A binder to the N-terminal domain of this DnaJ-related protein from Oceanospirillaceae faces a helical site where aromatic and aliphatic side chains lie among charged ones. The chemical problem is to bury greasy surface without stranding a charge away from water or a partner. Every structure and binding outcome here was computed, not measured.

Target sequence: MINPLLPEVLRYLRAHADESMTEYDLMQGLQRRHLFDDIDGNGLLALFRKHFLIMNALYDLQEVLWEEEHRVLDISPLHIELHADRTAGGDAGPDWYPELSEYYLDWRWFETTTEADVQDLMAGFWQRLKNTSTH

Starting nanobody: QLQLVESGGGLVQAGGSMRLSCAASGTKAIAVMGWHRQAPGKQRELVARILGKRTYYDDSVKGRFTISRDNTKNTVYLQMNSLKVEDTAVYYCAAGSPFGPFLVGDPFAYWGQGTQVTVSS

The predicted pose of the binder on its target:
């Protein structure tokens, strides 16, 4: 599958080089450009799909920008930054970095994740927090 | 909805081997599975995790433990070889996904009840 967002995400990153943004900031910027019009609904699955398309594009671009331009793209939920200086770069990614890249570059997660799956994950998270907090 | 069912724990002599199993039922959105352990009086610690082709092992078990996963059954295994008394702990199966709040440090949303592993000298 080819990510339809790749050209626009790259253009957005280059327009904001040396500026740190959150994933939320990037999602809002793309939303204002009507780049999510093919994603129906306002539920958790729609949010998951927007998130996945963004992260897929970021990890794909990160490799290309390094290999083709030797430029560093930092990727984390609260810090996305394309460094304009070819020698500049951020810290190493999180301990999960190889797993995160493998997950988001695998389109099967995008294609097979359902609304029920996302709801179950969110419910599991809330149940864990509730159990941890109460004894 | 999602349930994690562990099996395979018990008593084993030092130097022995044991295999833990954990089956997940209910959902197909399980990207990552793993094992944590908690020894008496200690904090729970990650032992191993697997996502796709990627595996991670704590330094204390590297070379002795092997995590594997059967994706058709959503079942994760921990093969534990050359067991030491220090490996004595309750072992917990865990599962989850990188989506959402799980990116902020812990992708494991679901936990099993735990299975006791006791290594005698």
């Amino acid at each position: 599958m080819i990510n339809p967002l790749l050209p626009e995400v790259l253009r957005y990153l280059r327009a904001h080089a040396d500026e740190s943004m959150t994933e939320y900031d990037l999602m809002q910027g793309l939303q204002r450009r009507h780049l999510f019009d093919d994603i129906d609904g306002n539920g958790l699955l729609a949010l998951f799909r927007k998130h996945f398309l963004i992260m897929n594009a970021l990890y794909d671009l990160q490799e290309v920008l390094w290999e083709e331009e030797h430029r560093v793209l930092d990727i984390s939920p609260l810090h996305i930054e394309l460094h304009a200086d070819r020698t500049a770069g951020g810290d190493a990614g999180p301990d999960w970095y190889p797993e995160l890249s493998e997950y988001y570059l695998d389109w099967r997660w995008f294609e097979t994740t359902t609304e029920a799956d996302v709801q179950d994950l969110m419910a599991g998270f809330w149940q864990r927090l509730k159990n941890t907090s109460t004894h | 909805q999602l349930q994690l069912v562990e099996s395979g724990g018990g008593l084993v002599q030092a130097g022995g081997s044991m295999r833990l199993s954990c089956a997940a039922s209910g959902t197909k959105a399980i990207a990552v599975m793993g094992w944590h352990r908690q020894a008496p009086g200690k904090q729970r610690e990650l032992v191993a995790r697997i996502l796709g082709k990627r595996t991670y092992y704590d330094d204390s078990v590297k070379g002795r433990f092997t995590i594997s996963r059967d994706n058709t059954k959503n079942t994760v295994y921990l093969q534990m070889n050359s067991l030491k008394v220090e490996d004595t702990a309750v072992y917990y199966c865990a599962a989850g996904s990188p989506f959402g709040p799980f990116l902020v440090g812990d992708p494991f949303a679901y936990w099993g009840q735990g299975t006791q592993v006791t290594v005698s000298s």

Numbering is sequential along each chain and follows no antibody scheme. Each round made substitutions in the parent, the best design so far, and was judged against it.

## Round 1: L51Q/Y110H

On a quick pass, L51Q/Y110H was predicted to hurt binding badly. In the parent, Leu51 (CDR2) lay against target Glu99 and Tyr103, while Tyr110 (CDR3) hydrogen-bonded to the backbone of target Asp120 and Leu121. Both replacements offered less nonpolar surface, but the variant could not be placed reliably, leaving the cause open.

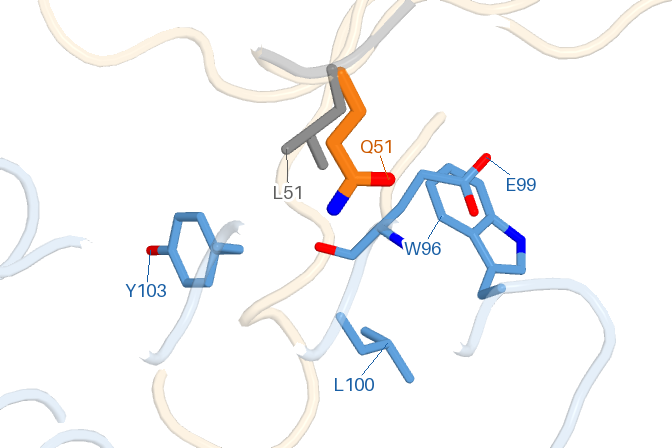
L51Q laid onto the parent's pose, with the old side chain gray, the new one orange and target Glu99 and Tyr103 blue. Dashes in these pictures mark polar contacts in a single prediction; the description keeps to bonds found in a majority of the models.

## Round 2: T27S/S97G

T27S/S97G was flagged as a far looser predicted binder. The parent's Thr27 (CDR1) hydrogen-bonded to target Asp117, and its Ser97 (CDR3) touched target Leu121. Serine keeps a hydroxyl, whereas glycine may have slackened CDR3, though no dependable pose confirmed this.

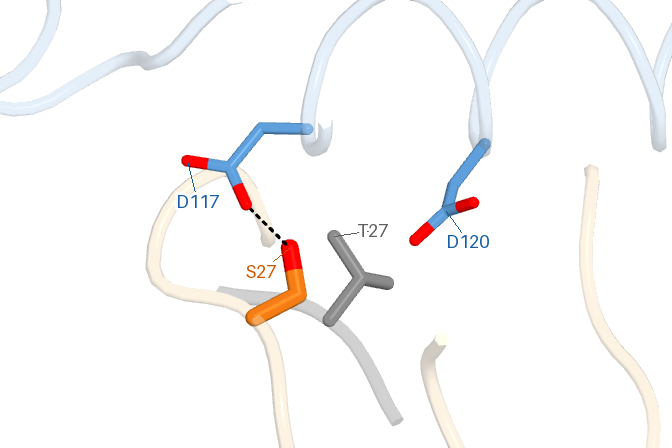
T27S beside target Asp117 and Asp120.

## Round 3: D106E/F108P

For D106E/F108P, modelled binding was much weaker than the parent's. Target Arg128 had formed a salt bridge with binder Asp106 and a backbone hydrogen bond with binder Phe108. Glutamate lengthens the acid and proline restricts the backbone, so either might have disturbed this arrangement. No trustworthy pose emerged.

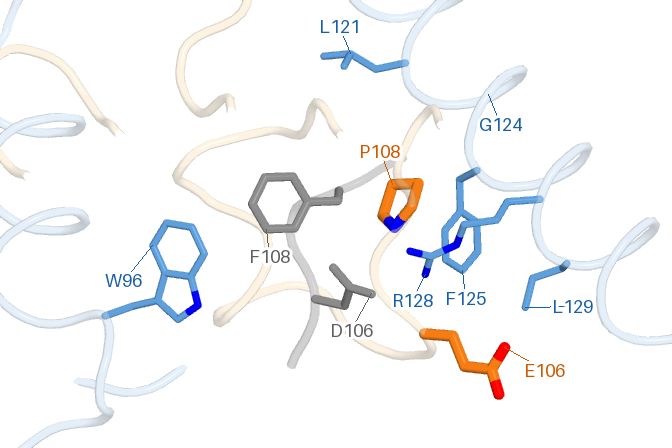
D106E/F108P laid onto the parent's pose near target Phe125 and Arg128.

## Round 4: K53Y/P98L

A quick look at K53Y/P98L showed a large predicted loss of binding. Binder Lys53 had made a backbone hydrogen bond to target Glu102, and binder Pro98 had nestled against target Leu100, Tyr103 and Tyr104. A compact ring may suit that patch better than leucine, but the variant's placement was uncertain.

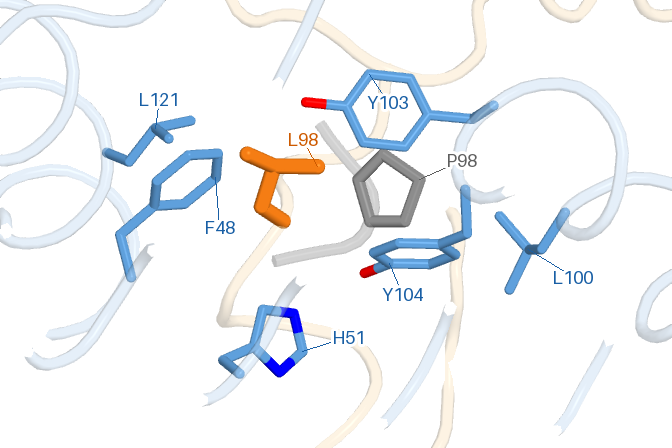
P98L among target Leu100, Tyr103 and Tyr104.

## Round 5: K28A/F108D

The prediction flagged K28A/F108D as much looser than the parent. Binder Lys28 had only grazed target Trp109 and Asp117, while binder Phe108 had its backbone bond to target Arg128. Added negative charge might suit this acid-rich site poorly, a guess without a reliable pose. The starting design remained the parent.

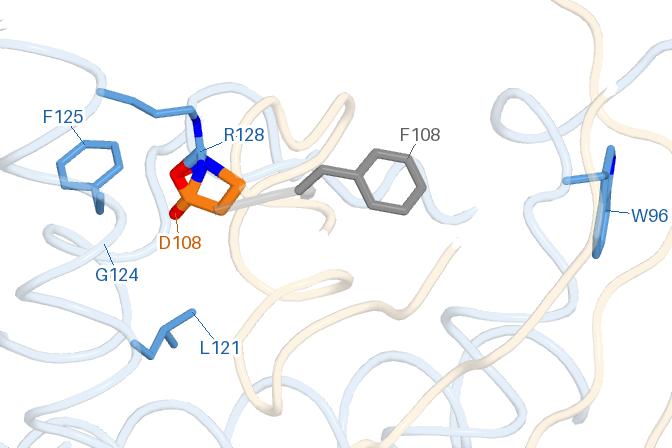
F108D near target Phe125 and Arg128.

## Round 6: R54Y/G100L

With R54Y/G100L, computed binding was stronger, and both substitutions were carried forward. Binder Tyr54 kept arginine's packing against target Glu99 and also reached Glu102. Binder Gly100 had lacked a steady partner, whereas leucine met target Leu121. Either substitution could have helped by burying more surface.

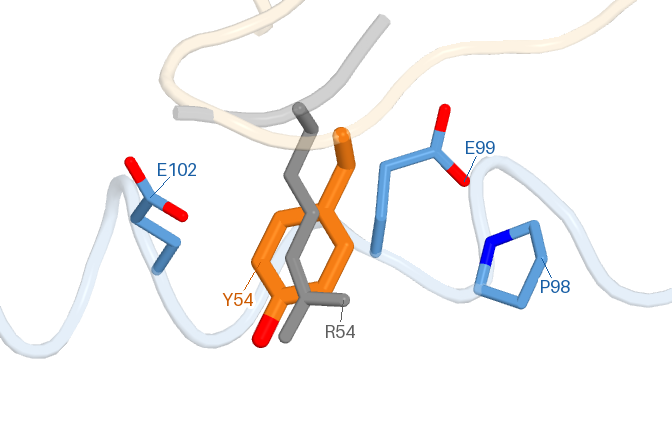
R54Y beside target Pro98, Glu99 and Glu102.

## Round 7: F102L/V104L

On a quick pass, F102L/V104L cut predicted binding sharply. Binder Phe102 had spanned target Glu23, His51, Met55, Pro77 and Trp96, and leucine kept only Pro77. Binder Leu104 touched target Phe125 as valine had. Nearby, binder Pro98 lost packing against target Tyr104, and binder Leu100 against target Leu121, suggesting that CDR3 sat less snugly.

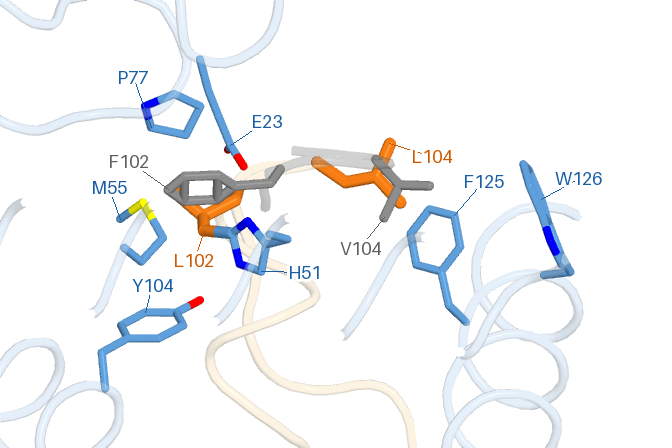
F102L/V104L with target His51, Pro77 and Phe125.

## Round 8: F102M/P107F

F102M/P107F was flagged as about equal in predicted binding, so the parent stayed. Binder Met102 retained only target Glu23 and His51 from the ring's partners. Binder Pro107 had skimmed target Tyr97, whereas phenylalanine leaned on target Leu100. The gain may have offset the loss.

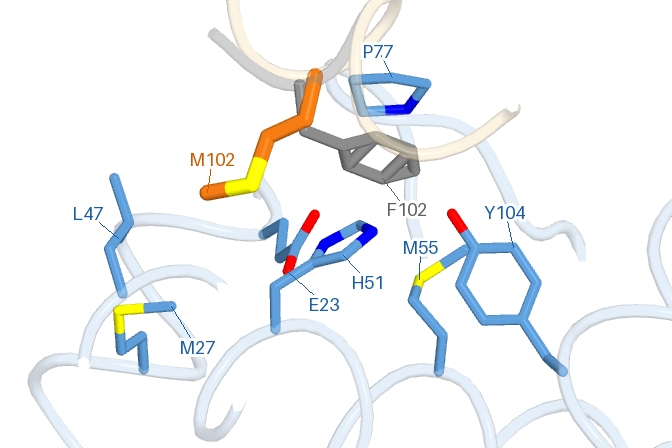
F102M near target Glu23, His51 and Met55.

## Round 9: I30F/S97V

The I30F/S97V variant was modelled as binding far more weakly. Binder Ile30 had brushed target Trp109 and Leu121, and binder Ser97 had rested on that same leucine. Extra bulk may have crowded the loops, though there was no reliable pose to check.

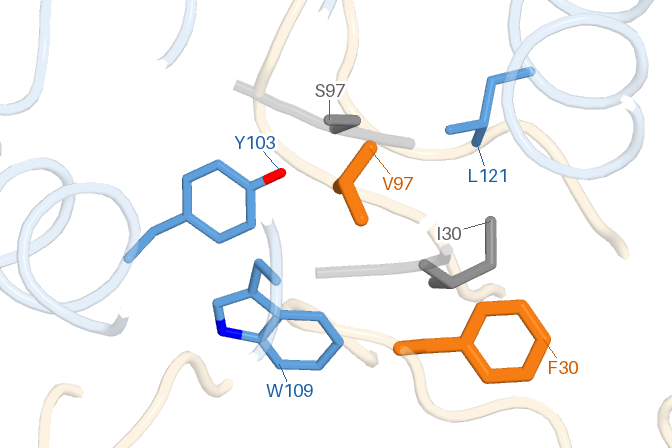
I30F/S97V near target Tyr103, Trp109 and Leu121.

## Round 10: F102S/D106W

A quick check of F102S/D106W showed weaker predicted binding. Binder Ser102 merely grazed target Pro77, giving up the ring's broad packing, and binder Trp106 could not keep the salt bridge to target Arg128. A new hydrogen bond from binder Ser97 to target Tyr103 apparently did not compensate.

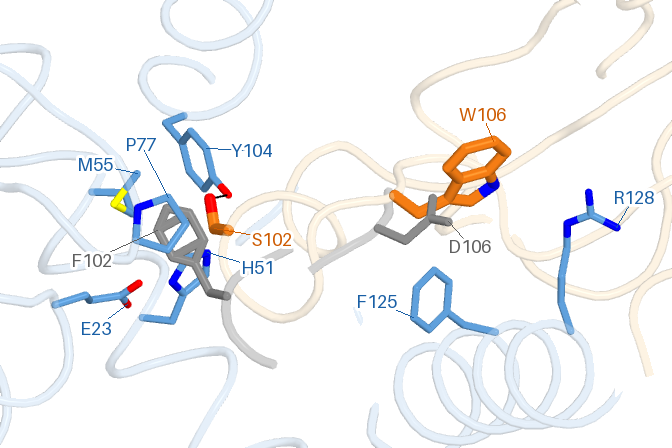
F102S/D106W with target His51, Pro77 and Arg128.

## Round 11: R49N/F102S

Modelling flagged R49N/F102S as far looser. Binder Arg49 had lain against target Tyr97 and formed a salt bridge with Glu99. The variant sat differently, its Asn49 touching target Trp126 and its Ser102 making a backbone hydrogen bond to target Arg128. Losing both a charge pair and an aromatic contact may have unmoored it.

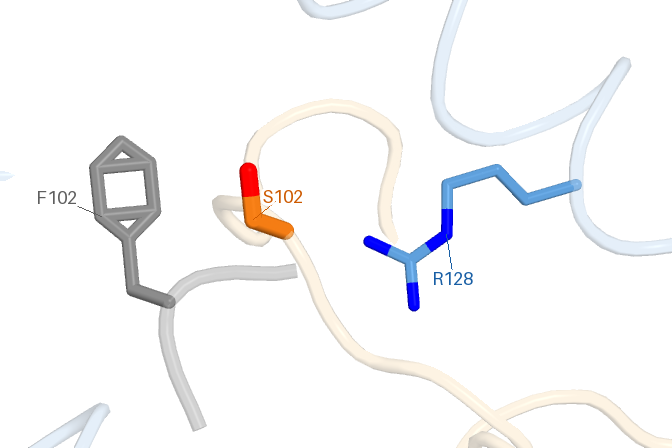
F102S near target Arg128, with the parent laid onto the new pose.

## Round 12: P101M/F108Q

For P101M/F108Q, predicted binding was stronger, making it the new parent. Binder Met101 still touched target Trp96, and binder Gln108 kept the backbone bond to target Arg128. Among other shifts, binder Phe99 and Phe102 gained target Leu47, while Phe102 left target Met55. CDR3 may have settled better, but the contacts gave no clear explanation.

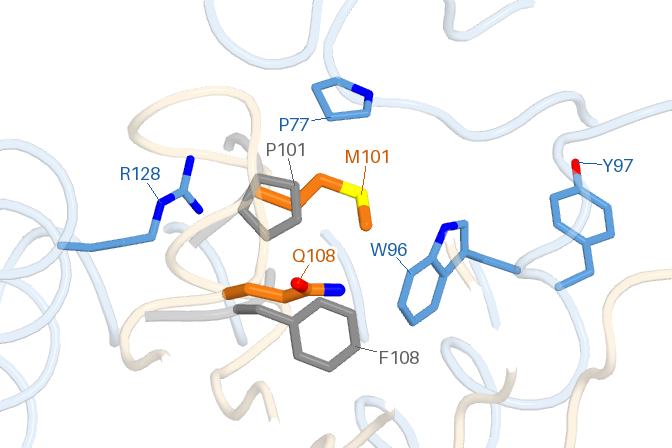
P101M/F108Q with target Trp96, Tyr97 and Arg128.

## Round 13: Y54S/Q108F

On a quick pass, Y54S/Q108F improved predicted binding, and it became the parent. Binder Ser54 gave up tyrosine's packing against target Pro98 and Glu102 for side-chain and backbone hydrogen bonds to Glu102, plausibly a better match for a carboxylate. The restored binder Phe108 only brushed target Arg128. Neither substitution was tested alone.

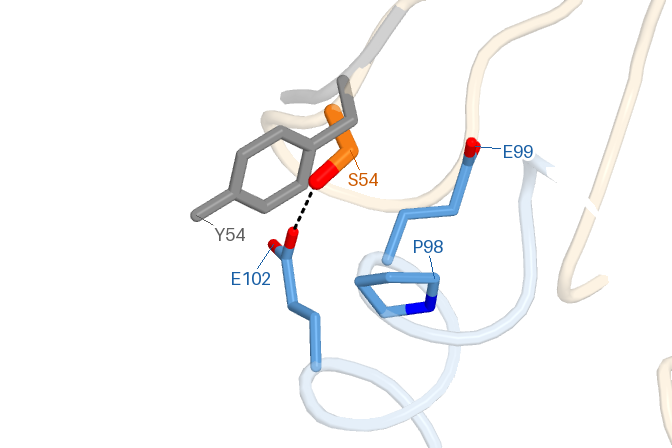
Y54S beside target Pro98, Glu99 and Glu102.

## Round 14: K28S/D106E

K28S/D106E was flagged as roughly level in computed binding and was not kept. Binder position 28 remained marginal, near target Asp117. Binder Glu106 exchanged the salt bridge to target Arg128 for packing against Phe125, suggesting that the bridge was replaceable.

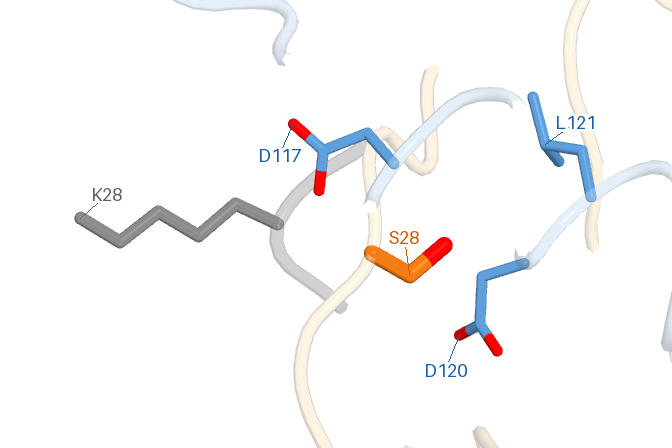
K28S near target Asp117, Asp120 and Leu121, with the parent laid onto the new pose.

## Round 15: L51R/F99Y

With L51R/F99Y, modelled binding was weaker than the parent's. Binder Arg51 touched target Glu99 in place of leucine's partners, Glu102 and Tyr103. Binder Tyr99 kept target Phe48 and His51 but lost Leu47 and Val118. Both substitutions put polar groups where nonpolar packing may have been preferable.

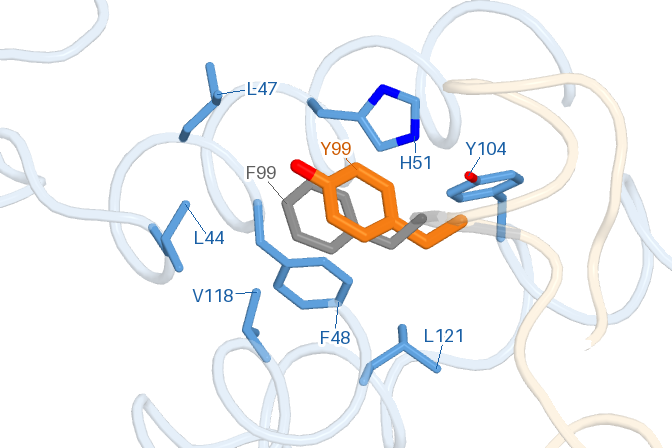
F99Y among target Leu47, Phe48, His51 and Val118.

## Round 16: P98F/L100W

A quick look at P98F/L100W showed a steep fall in predicted binding. Binder Pro98 had fitted against target Leu100, Tyr103 and Tyr104, and the binder's own Leu100 against target Phe125. Large rings may have overfilled this space, though no convincing pose was obtained.

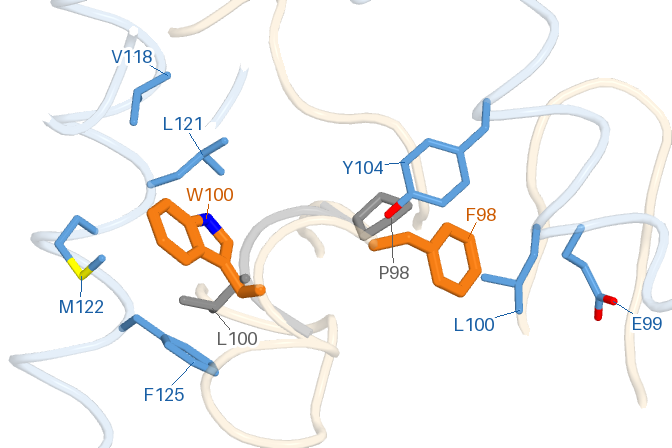
P98F/L100W near target Leu100, Tyr104 and Phe125.

## Round 17: D106P/Y110G

The prediction flagged D106P/Y110G as on par with the parent, which stayed. Neither new residue held a steady contact, so the salt bridge to target Arg128 and the hydrogen bonds to target Asp120 and Leu121 disappeared. Gains elsewhere, including a backbone hydrogen bond from binder Lys28 to target Asp117, may have compensated.

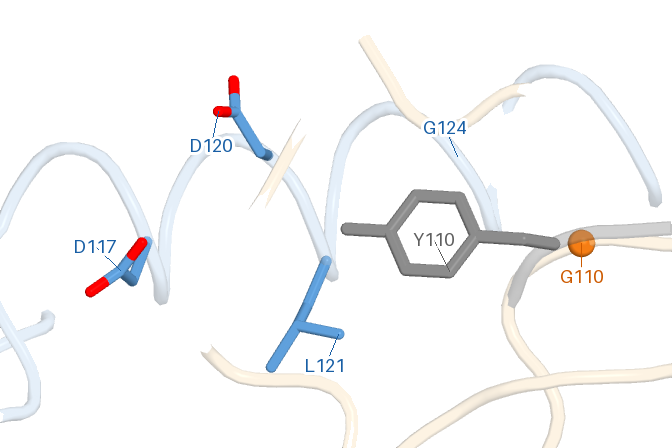
Y110G beside target Asp120, Leu121 and Gly124.

## Round 18: A31I/F102K

The A31I/F102K variant was computed to bind more weakly. Binder Ile31 kept alanine's contacts with target Tyr103 and Trp109. Binder Lys102 still touched target Leu47 and His51 and formed a salt bridge with Glu23. That bridge may not have repaid the cost of partly burying a charge, or isoleucine may have been too bulky.

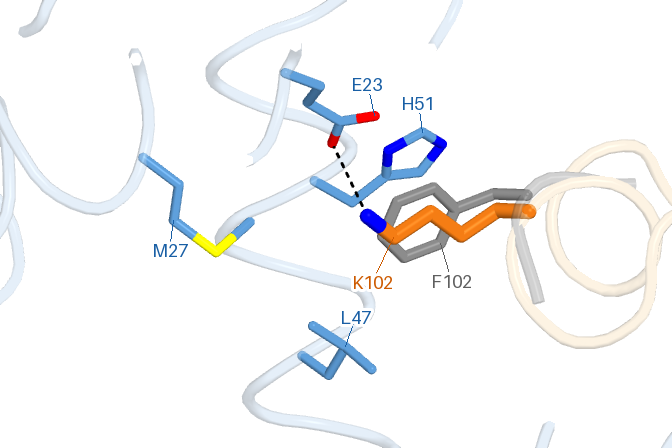
F102K near target Glu23, Leu47 and His51.

## The resulting design

The best design came from round 13 and differed from the start by R54S/G100L/P101M. It was predicted to bind far better than the start, with a confidently modelled interface.

Final sequence: QLQLVESGGGLVQAGGSMRLSCAASGTKAIAVMGWHRQAPGKQRELVARILGKSTYYDDSVKGRFTISRDNTKNTVYLQMNSLKVEDTAVYYCAAGSPFLMFLVGDPFAYWGQGTQVTVSS

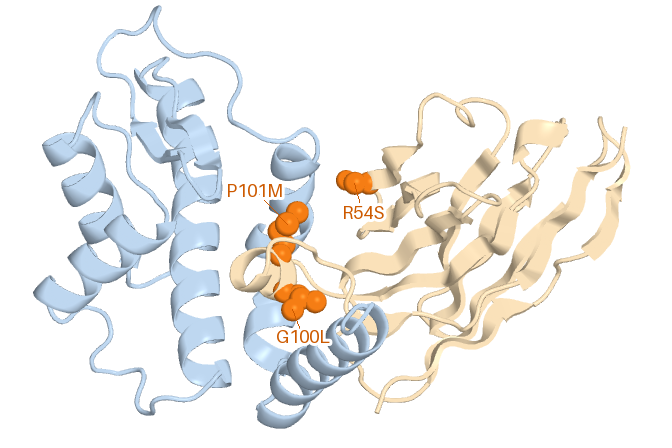
The whole final complex, target pale blue and binder pale orange, with R54S/G100L/P101M as orange spheres.

## What this target wants

The predictions favored a hydrophobic CDR3 core, although paired substitutions leave individual roles inferred. Compact binder Pro98 fitted against target Leu100, Tyr103 and Tyr104, and aromatic binder Phe99 and Phe102 against target Leu47 and His51. Binder Leu100 and Met101 extended the nonpolar surface to target Phe125 and Trp96, respectively. In CDR2, the favored arrangement paired positive Arg49 with target Glu99, nonpolar Leu51 with target Tyr103, and small, hydrogen-bonding Ser54 with target Glu102.

The predictions disfavored variants with extra bulk at binder positions 97 or 98, or more polar side chains at 51, 99 or 102. Methionine was the only replacement at 102 seen in a variant that held level. The contacts of binder Asp106 and Tyr110 appeared dispensable in the final design, so the hydrophobic core looked more important to preserve.